Nanobody variants against a Bacillaceae cytoplasmic protein

A proline flanked by acidic residues marked the site on the target, a cytoplasmic protein from Bacillaceae. All structures and binding effects described here came from computation, and none was measured.

Target sequence: MRFPKDEDGQTLELLYKNGVDFNKKHQLDFFIVLENEKDAFELGRELEERNFMFTIEEDPETKEWVCCVTKEMYLDYDEIVSFQKELNKLSKPFNGYCDGWGTLVE

Starting nanobody: EVQLVESGGGVVQPGGSLRLSCAASGFPIRYSTTAWYRQAAGIERELIASIIGIDIIKYVDSVKGRFTISRDNSENTMYLQMNSLRAEDTGLYYCARINRRGYRPDYWGQGTLVTVSS

Backbone model:
């Protein structure tokens, strides 16, 4: 098996099977869920201070506050897991957690 | 409550210029993905320009070099400067907020009409 069996490995396997080029960097979007507006924007200030590329929105259907952090990187399991750990660490003081990632391949 | 209100549309001759405004309320535009769409009669809305988060700007080829998207975060307002207007630019112009998780608009303004005619 080329990919781990967890959610990140399954996402990578799906991208591989759909012909995504693993030899190129892609803009990956990492989604952080927060409980309320205040927590989301406090995280935003922290991310802005650290020069992250991100957006913050309340999803109109789920009413979840979502911070989307974008990073250009290879589709590499260890890099993706490591970055999610970094985002979880940054988000935890604001009651946030990383709730997956993806990329828009076009 | 999230609202987007466009203004600045009008009638202009070919080669002319217009500046559109999109006043946002209910969210800080600084952290959002917001965009301009246009719709000609009988055609679906098309994305023409966007600002993604703090500083990423994208245009479609048909407006690149002629249109400039910008914003004033202190006024919570996005702008579209349209130069070298052509008859094909005629249409209803909308601003929208784009949901990053779904990669699609989740809020729209009511639109402002731009007519390019002699």
């Amino acid at each position: 098996m080329r990919f781990p069996k967890d959610e990140d490995g399954q996402t990578l396997e799906l991208l591989y099977k759909n012909g995504v080029d693993f030899n190129k960097k892609h803009q990956l979007d990492f989604f952080i869920v927060l409980e309320n507006e205040k927590d989301a924007f406090e995280l935003g200030r922290e991310l802005e201070e650290r020069n992250f590329m991100f957006t913050i929105e309340e999803d109109p259907e789920t009413k979840e506050w979502v911070c989307c952090v974008t990073k250009e990187m290879y589709l590499d399991y260890d890099e993706i897991v490591s970055f999610q750990k970094e985002l979880n660490k940054l988000s935890k003081p604001f009651n946030g957690y990383c709730d997956g990632w993806g990329t828009l391949v076009e | 409550e999230v609202q987007l209100v466009e203004s600045g549309g009008g009638v202009v001759q070919p080669g002319g210029s217009l500046r559109l405004s999109c006043a946002a309320s209910g969210f800080p535009i600084r952290y959002s993905t917001t965009a301009w769409y246009r719709q000609a009669a009988g055609i679906e809305r098309e994305l023409i320009a966007s600002i993604i988060g703090i500083d990423i700007i994208k245009y479609v080829d048909s407006v690149k070099g002629r249109f400039t998207i910008s914003r004033d975060n202190s006024e919570n307002t996005m702008y579209l400067q349209m130069n070298s207007l052509r008859a094909e630019d005629t249409g209803l112009y909308y601003c929208a907020r784009i949901n990053r998780r779904g990669y699609r608009p989740d809020y729209w303004g009511q639109g402002t009409l731009v007519t390019v005619s002699s």

Residues were numbered sequentially along each chain, without an antibody scheme. At the start, the binder's CDR1 lay against target F41, E48, F54 and I56, and CDR2 against target E48, M53 and F54. CDR3 reached across the target's strands to that proline, P60. Each round made one substitution in the template, the best design up to that point.

Round 1 tried I98N in CDR3, where the isoleucine only grazed target E57. In predicted binding, the advantage went to the variant, which became the template. The asparagine was just as peripheral. Binder Y31 gained contact with target G44, and a backbone hydrogen bond to target E57 passed from binder R100 to binder T33. These shifts did not clearly explain the gain.

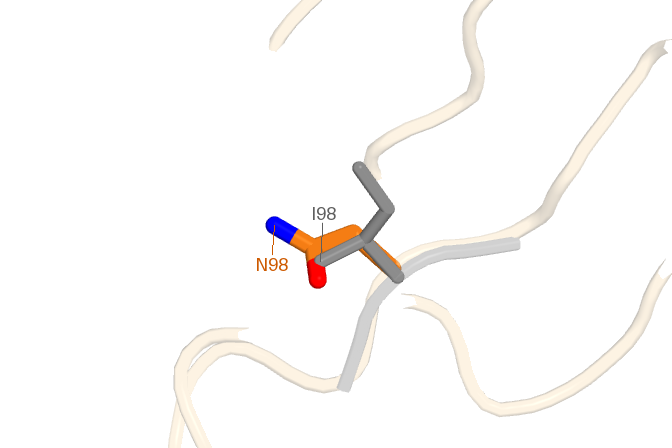
I98N, with the old side chain gray and the new one orange; target residues, blue in other close-ups, were too distant to draw. Each close-up shows one of several predicted models, with close polar atoms joined by dashes; only those that persist from model to model count as bonds in the text.

Round 2 tried G102R in CDR3, where the glycine had no lasting target contact. The predicted affinity exceeded the template's, and the substitution was kept. The arginine formed salt bridges with target D59 and E61. Binder R101 also reached target D59 while releasing target D99, and binder R100 lost its hydrogen bond to target T70. Added positive charge probably suited this acidic loop.

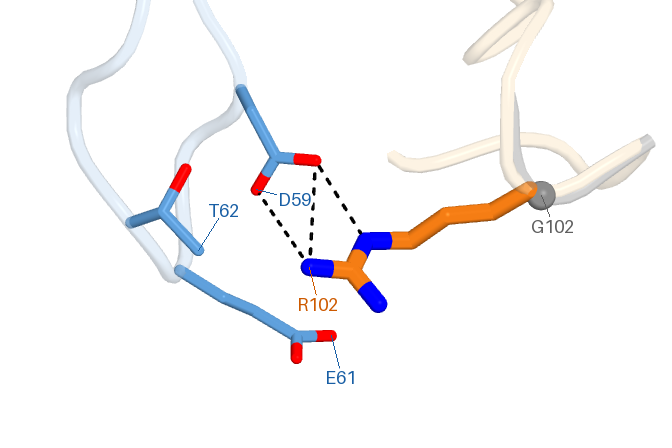
G102R beside target D59, E61 and T62.

Round 3 tried Y107L in CDR3, where the tyrosine rested on target P60. Binding was expected to diminish, so the template stood. The leucine made no steady contact, and binder R97 lost its hydrogen bond to the backbone of target E58. Aromatic rings stack well on proline, and the shorter leucine probably could not fill that role.

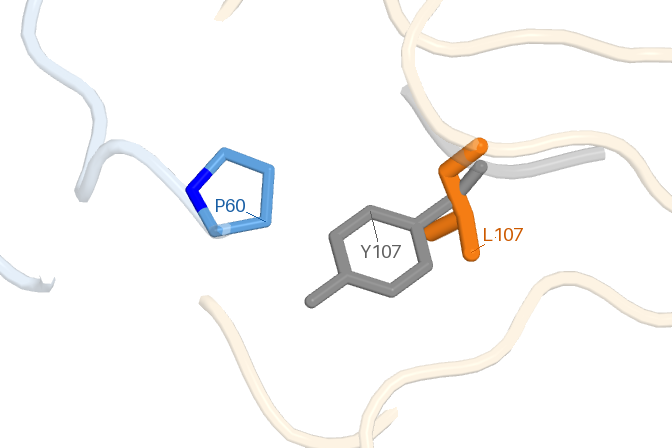
Y107L beside target P60.

Round 4 tried the reversal N98I, where the asparagine lightly brushed target E57. Computed binding was comparable to the template's, and N98 stayed. The isoleucine was equally marginal, while binder Y31 left target G44 and binder R100 regained target T70. The earlier preference for asparagine did not show in this background.

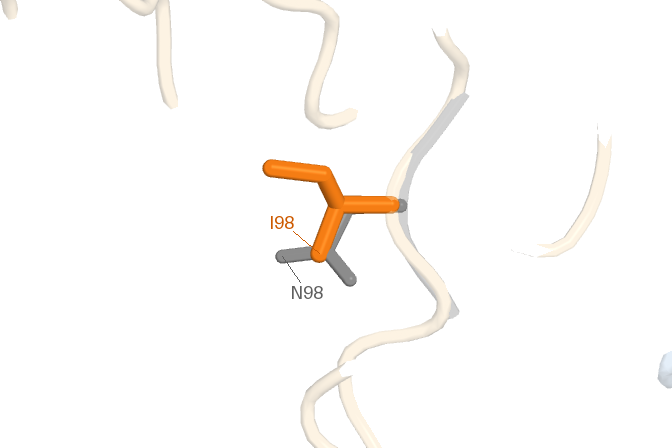
N98I, with no target residue near enough to draw.

Round 5 tried I56L in CDR2, where the binder's isoleucine lay against target M53. The predicted result was roughly a tie, and the template was retained. Leucine kept that contact, although binder R102 no longer pressed against target E61. The flexible methionine seemed to accept either hydrophobic shape.

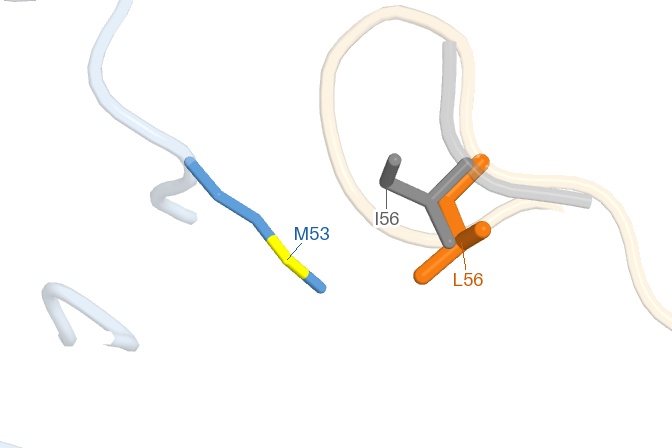
Binder I56L beside target M53.

Round 6 tried S32H in CDR1, where the serine scarcely reached target I56 and E57. The modelled affinity trailed the template's by a wide margin, and serine stayed. Histidine contacted both residues and hydrogen-bonded to the backbone of target I56, but binder N99 lost its hydrogen bond to target D59. The ring may have crowded the strand and disturbed the fit of CDR3.

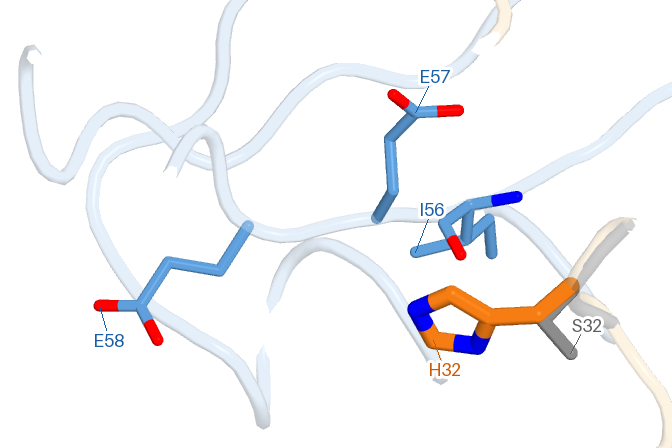
S32H beside target I56, E57 and E58.

Round 7 tried T33A in CDR1, where the threonine's backbone hydrogen-bonded to target E57. Binding was expected to improve, and the variant became the template. Alanine lost that bond and only skimmed target T55, while binder R100 recovered its hydrogen bond to target T70. That bond had also returned without benefit in rounds 3 and 4, so the contacts left the gain unexplained.

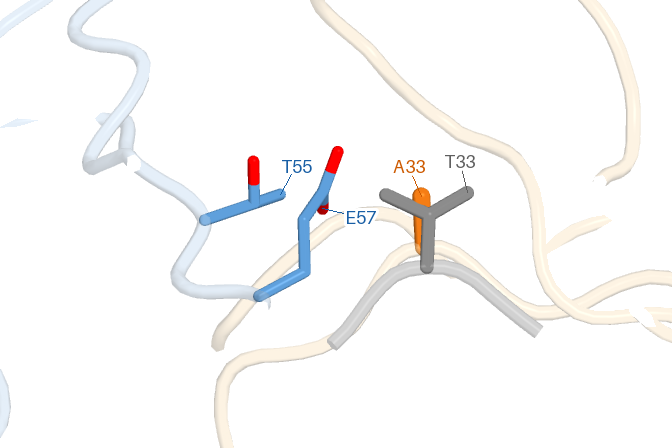
T33A beside target T55 and E57.

Round 8 tried R102Y, where the arginine formed salt bridges with target D59 and E61. Computed binding was reduced, and the template stood. Tyrosine only grazed target D59, and binder N99 and R101 lost their links to that aspartate. Binder R101 also left target V66 and paired again with target D99. A neutral ring apparently could not replace the charge.

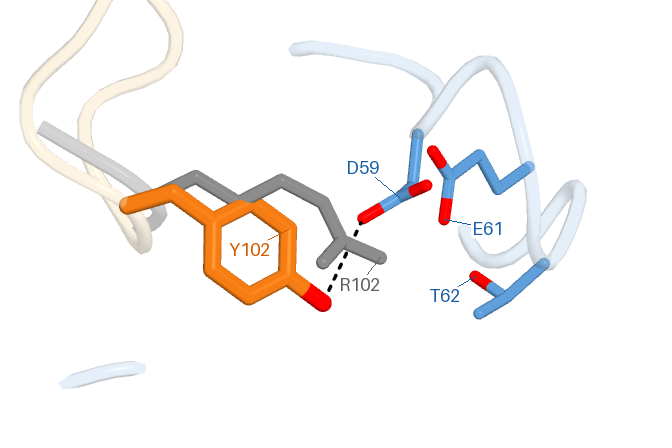
R102Y beside target D59, E61 and T62.

Round 9 tried R102S, again replacing the partner of target D59 and E61. The predicted advantage lay heavily with the template, which was kept. Serine held no stable contact. Binder R101 gained target D99 but lost target D59, E64 and V66, suggesting that R102 also helped position its neighbour.

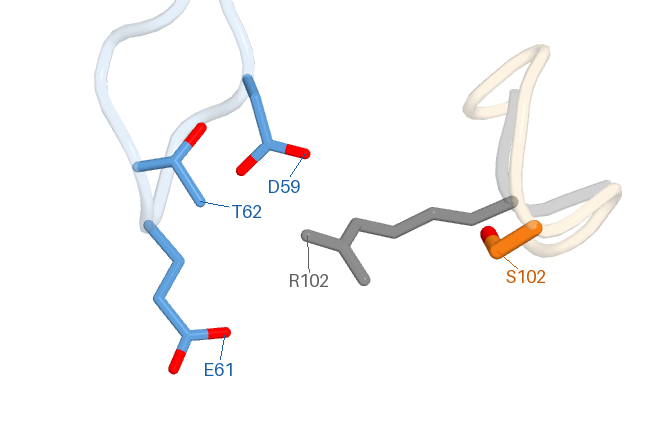
R102S beside target D59, E61 and T62.

Round 10 tried N98I with T33A now present, the asparagine still at the fringe of target E57. The predicted affinity about equalled the template's, and N98 remained. No contacts changed, consistent with a position that contributed little directly.

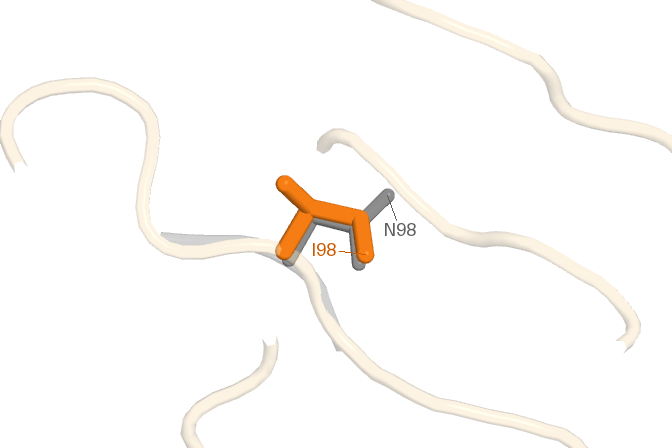
N98I, with no target residue within drawing range.

Round 11 tried S32F, where the serine now brushed target T55 and I56. Binding was expected to be greatly diminished, and the substitution was dropped. Phenylalanine pressed on target F41, I56 and E57, and binder R100 and R101 gained hydrogen bonds. However, binder R97 and N99 lost theirs to target E58 and D59. As with histidine, bulk here probably made local contacts at the expense of CDR3 placement.

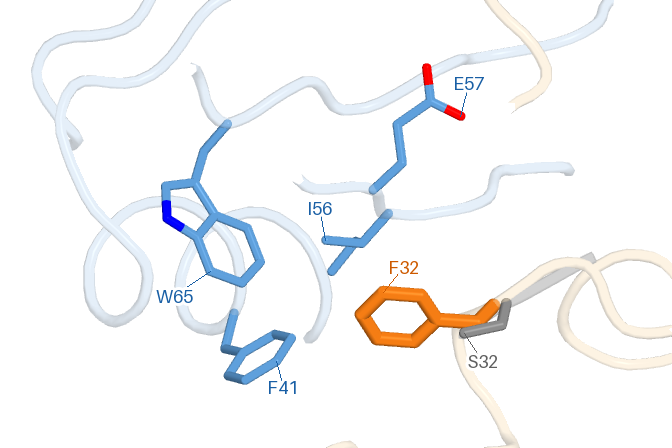
S32F beside target F41, I56, E57 and W65.

Round 12 tried binder I56L on the updated template, where the isoleucine still touched target M53. Modelled binding was comparable, and isoleucine stayed. Leucine met the same methionine with nothing altered elsewhere, so the two appeared interchangeable.

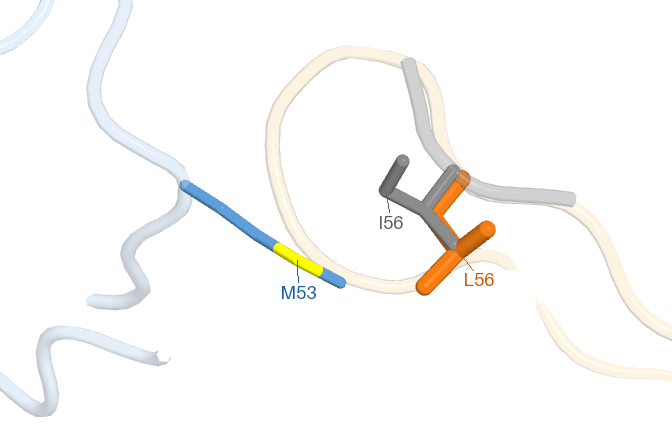
Binder I56L beside target M53.

Round 13 tried D106N in CDR3, where the aspartate sat against target P60. The template held a large predicted advantage and was retained. Asparagine still touched the proline, while binder R101 left target V66 and paired with target D99. These changes hardly accounted for so large a loss. The aspartate's charge may have helped organize the arginine-rich CDR3.

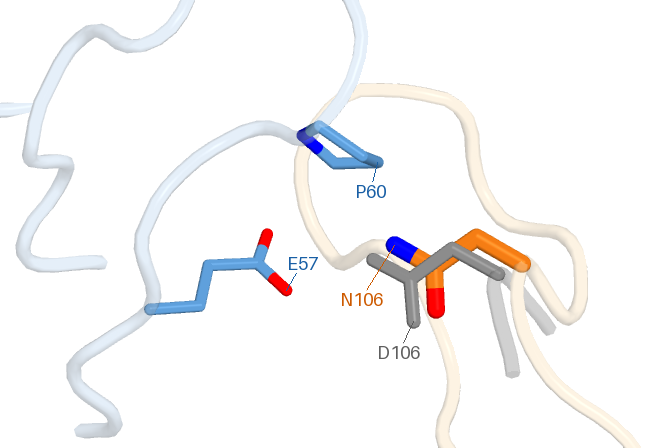
D106N beside target E57 and P60.

Round 14 tried G53Y in CDR2, where the glycine made only glancing contact with target F54 and T55. The computed affinity fell short of the template's, and glycine stayed. Tyrosine settled on target M53 and F54, but binder Y31 lost its packing against target I56, as did binder I54 against target E48. The ring probably displaced its neighbours.

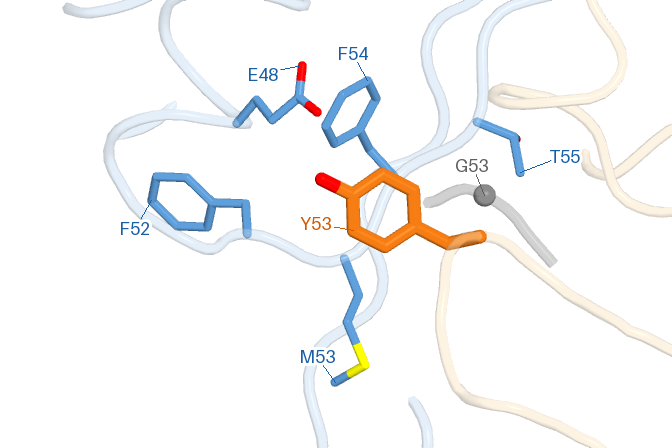
G53Y beside target E48, F52, M53, F54 and T55.

Round 15 tried R102F, where the arginine paired with target D59 and E61. Much weaker binding was expected, and arginine stayed. Phenylalanine scarcely reached target D59. Binder R101 again gave up target D59 and V66 for target D99, and binder R104 lost its salt bridge to target E61. Lost charge was the likely cause shared with tyrosine and serine.

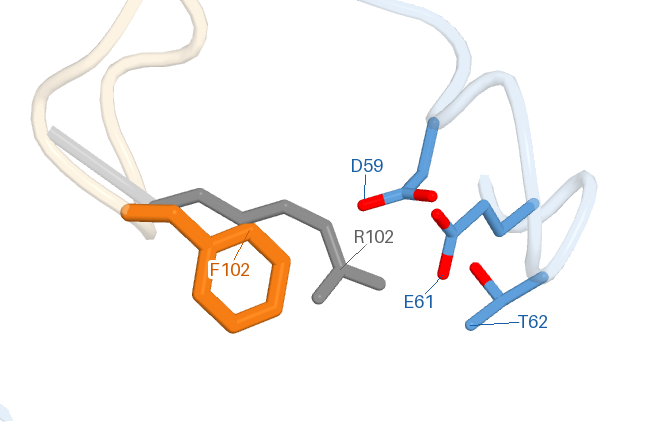
R102F beside target D59, E61 and T62.

Round 16 tried I54L in CDR2, where the isoleucine leaned on target E48. Predicted binding was about level with the template's, and isoleucine was retained. Leucine touched both target E48 and F54, but the added contact seemed to matter little.

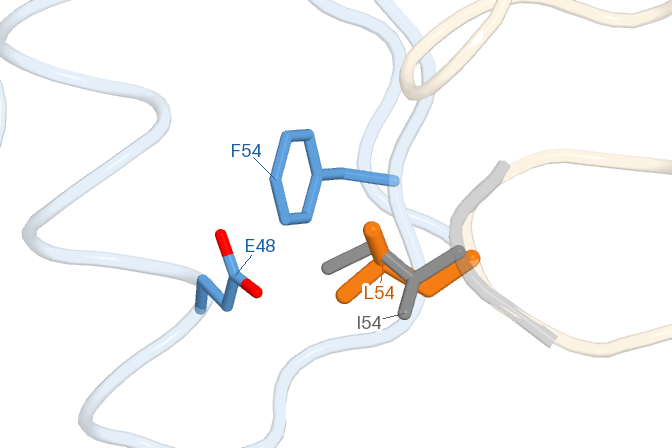
I54L beside target E48 and F54.

The best design overall was the round 7 template, carrying T33A, I98N and G102R. It ranked far above the start in predicted binding, and its interface was modelled with confidence.

Final nanobody: EVQLVESGGGVVQPGGSLRLSCAASGFPIRYSATAWYRQAAGIERELIASIIGIDIIKYVDSVKGRFTISRDNSENTMYLQMNSLRAEDTGLYYCARNNRRRYRPDYWGQGTLVTVSS

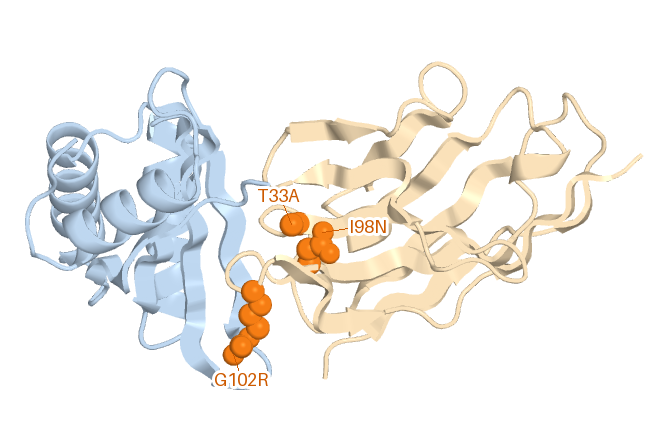
The final complex, with the target pale blue, the binder pale orange and the side chains from T33A, I98N and G102R as orange spheres.

The predictions favored a positively charged CDR3 facing the target's acidic residues. Binder R100 paired with target D29, binder R101 with target D59 and E64, binder R102 with target D59 and E61, and binder R104 with target E61. Only position 102 was varied among these, and arginine beat every alternative tried. Beside target P60, the preference was for tyrosine at binder position 107 and aspartate at 106.

Binder P28, R30 and Y31 in CDR1 held the target's helix and adjoining strand, though none was varied. The predictions favored small side chains at binder positions 32, 33 and 53 and accepted isoleucine or leucine at 54 and 56, while asparagine had no consistent edge at 98. They disfavored neutralizing binder position 102 or 106, removing the ring at 107, and adding rings at 32 or 53, even when those rings made new contacts.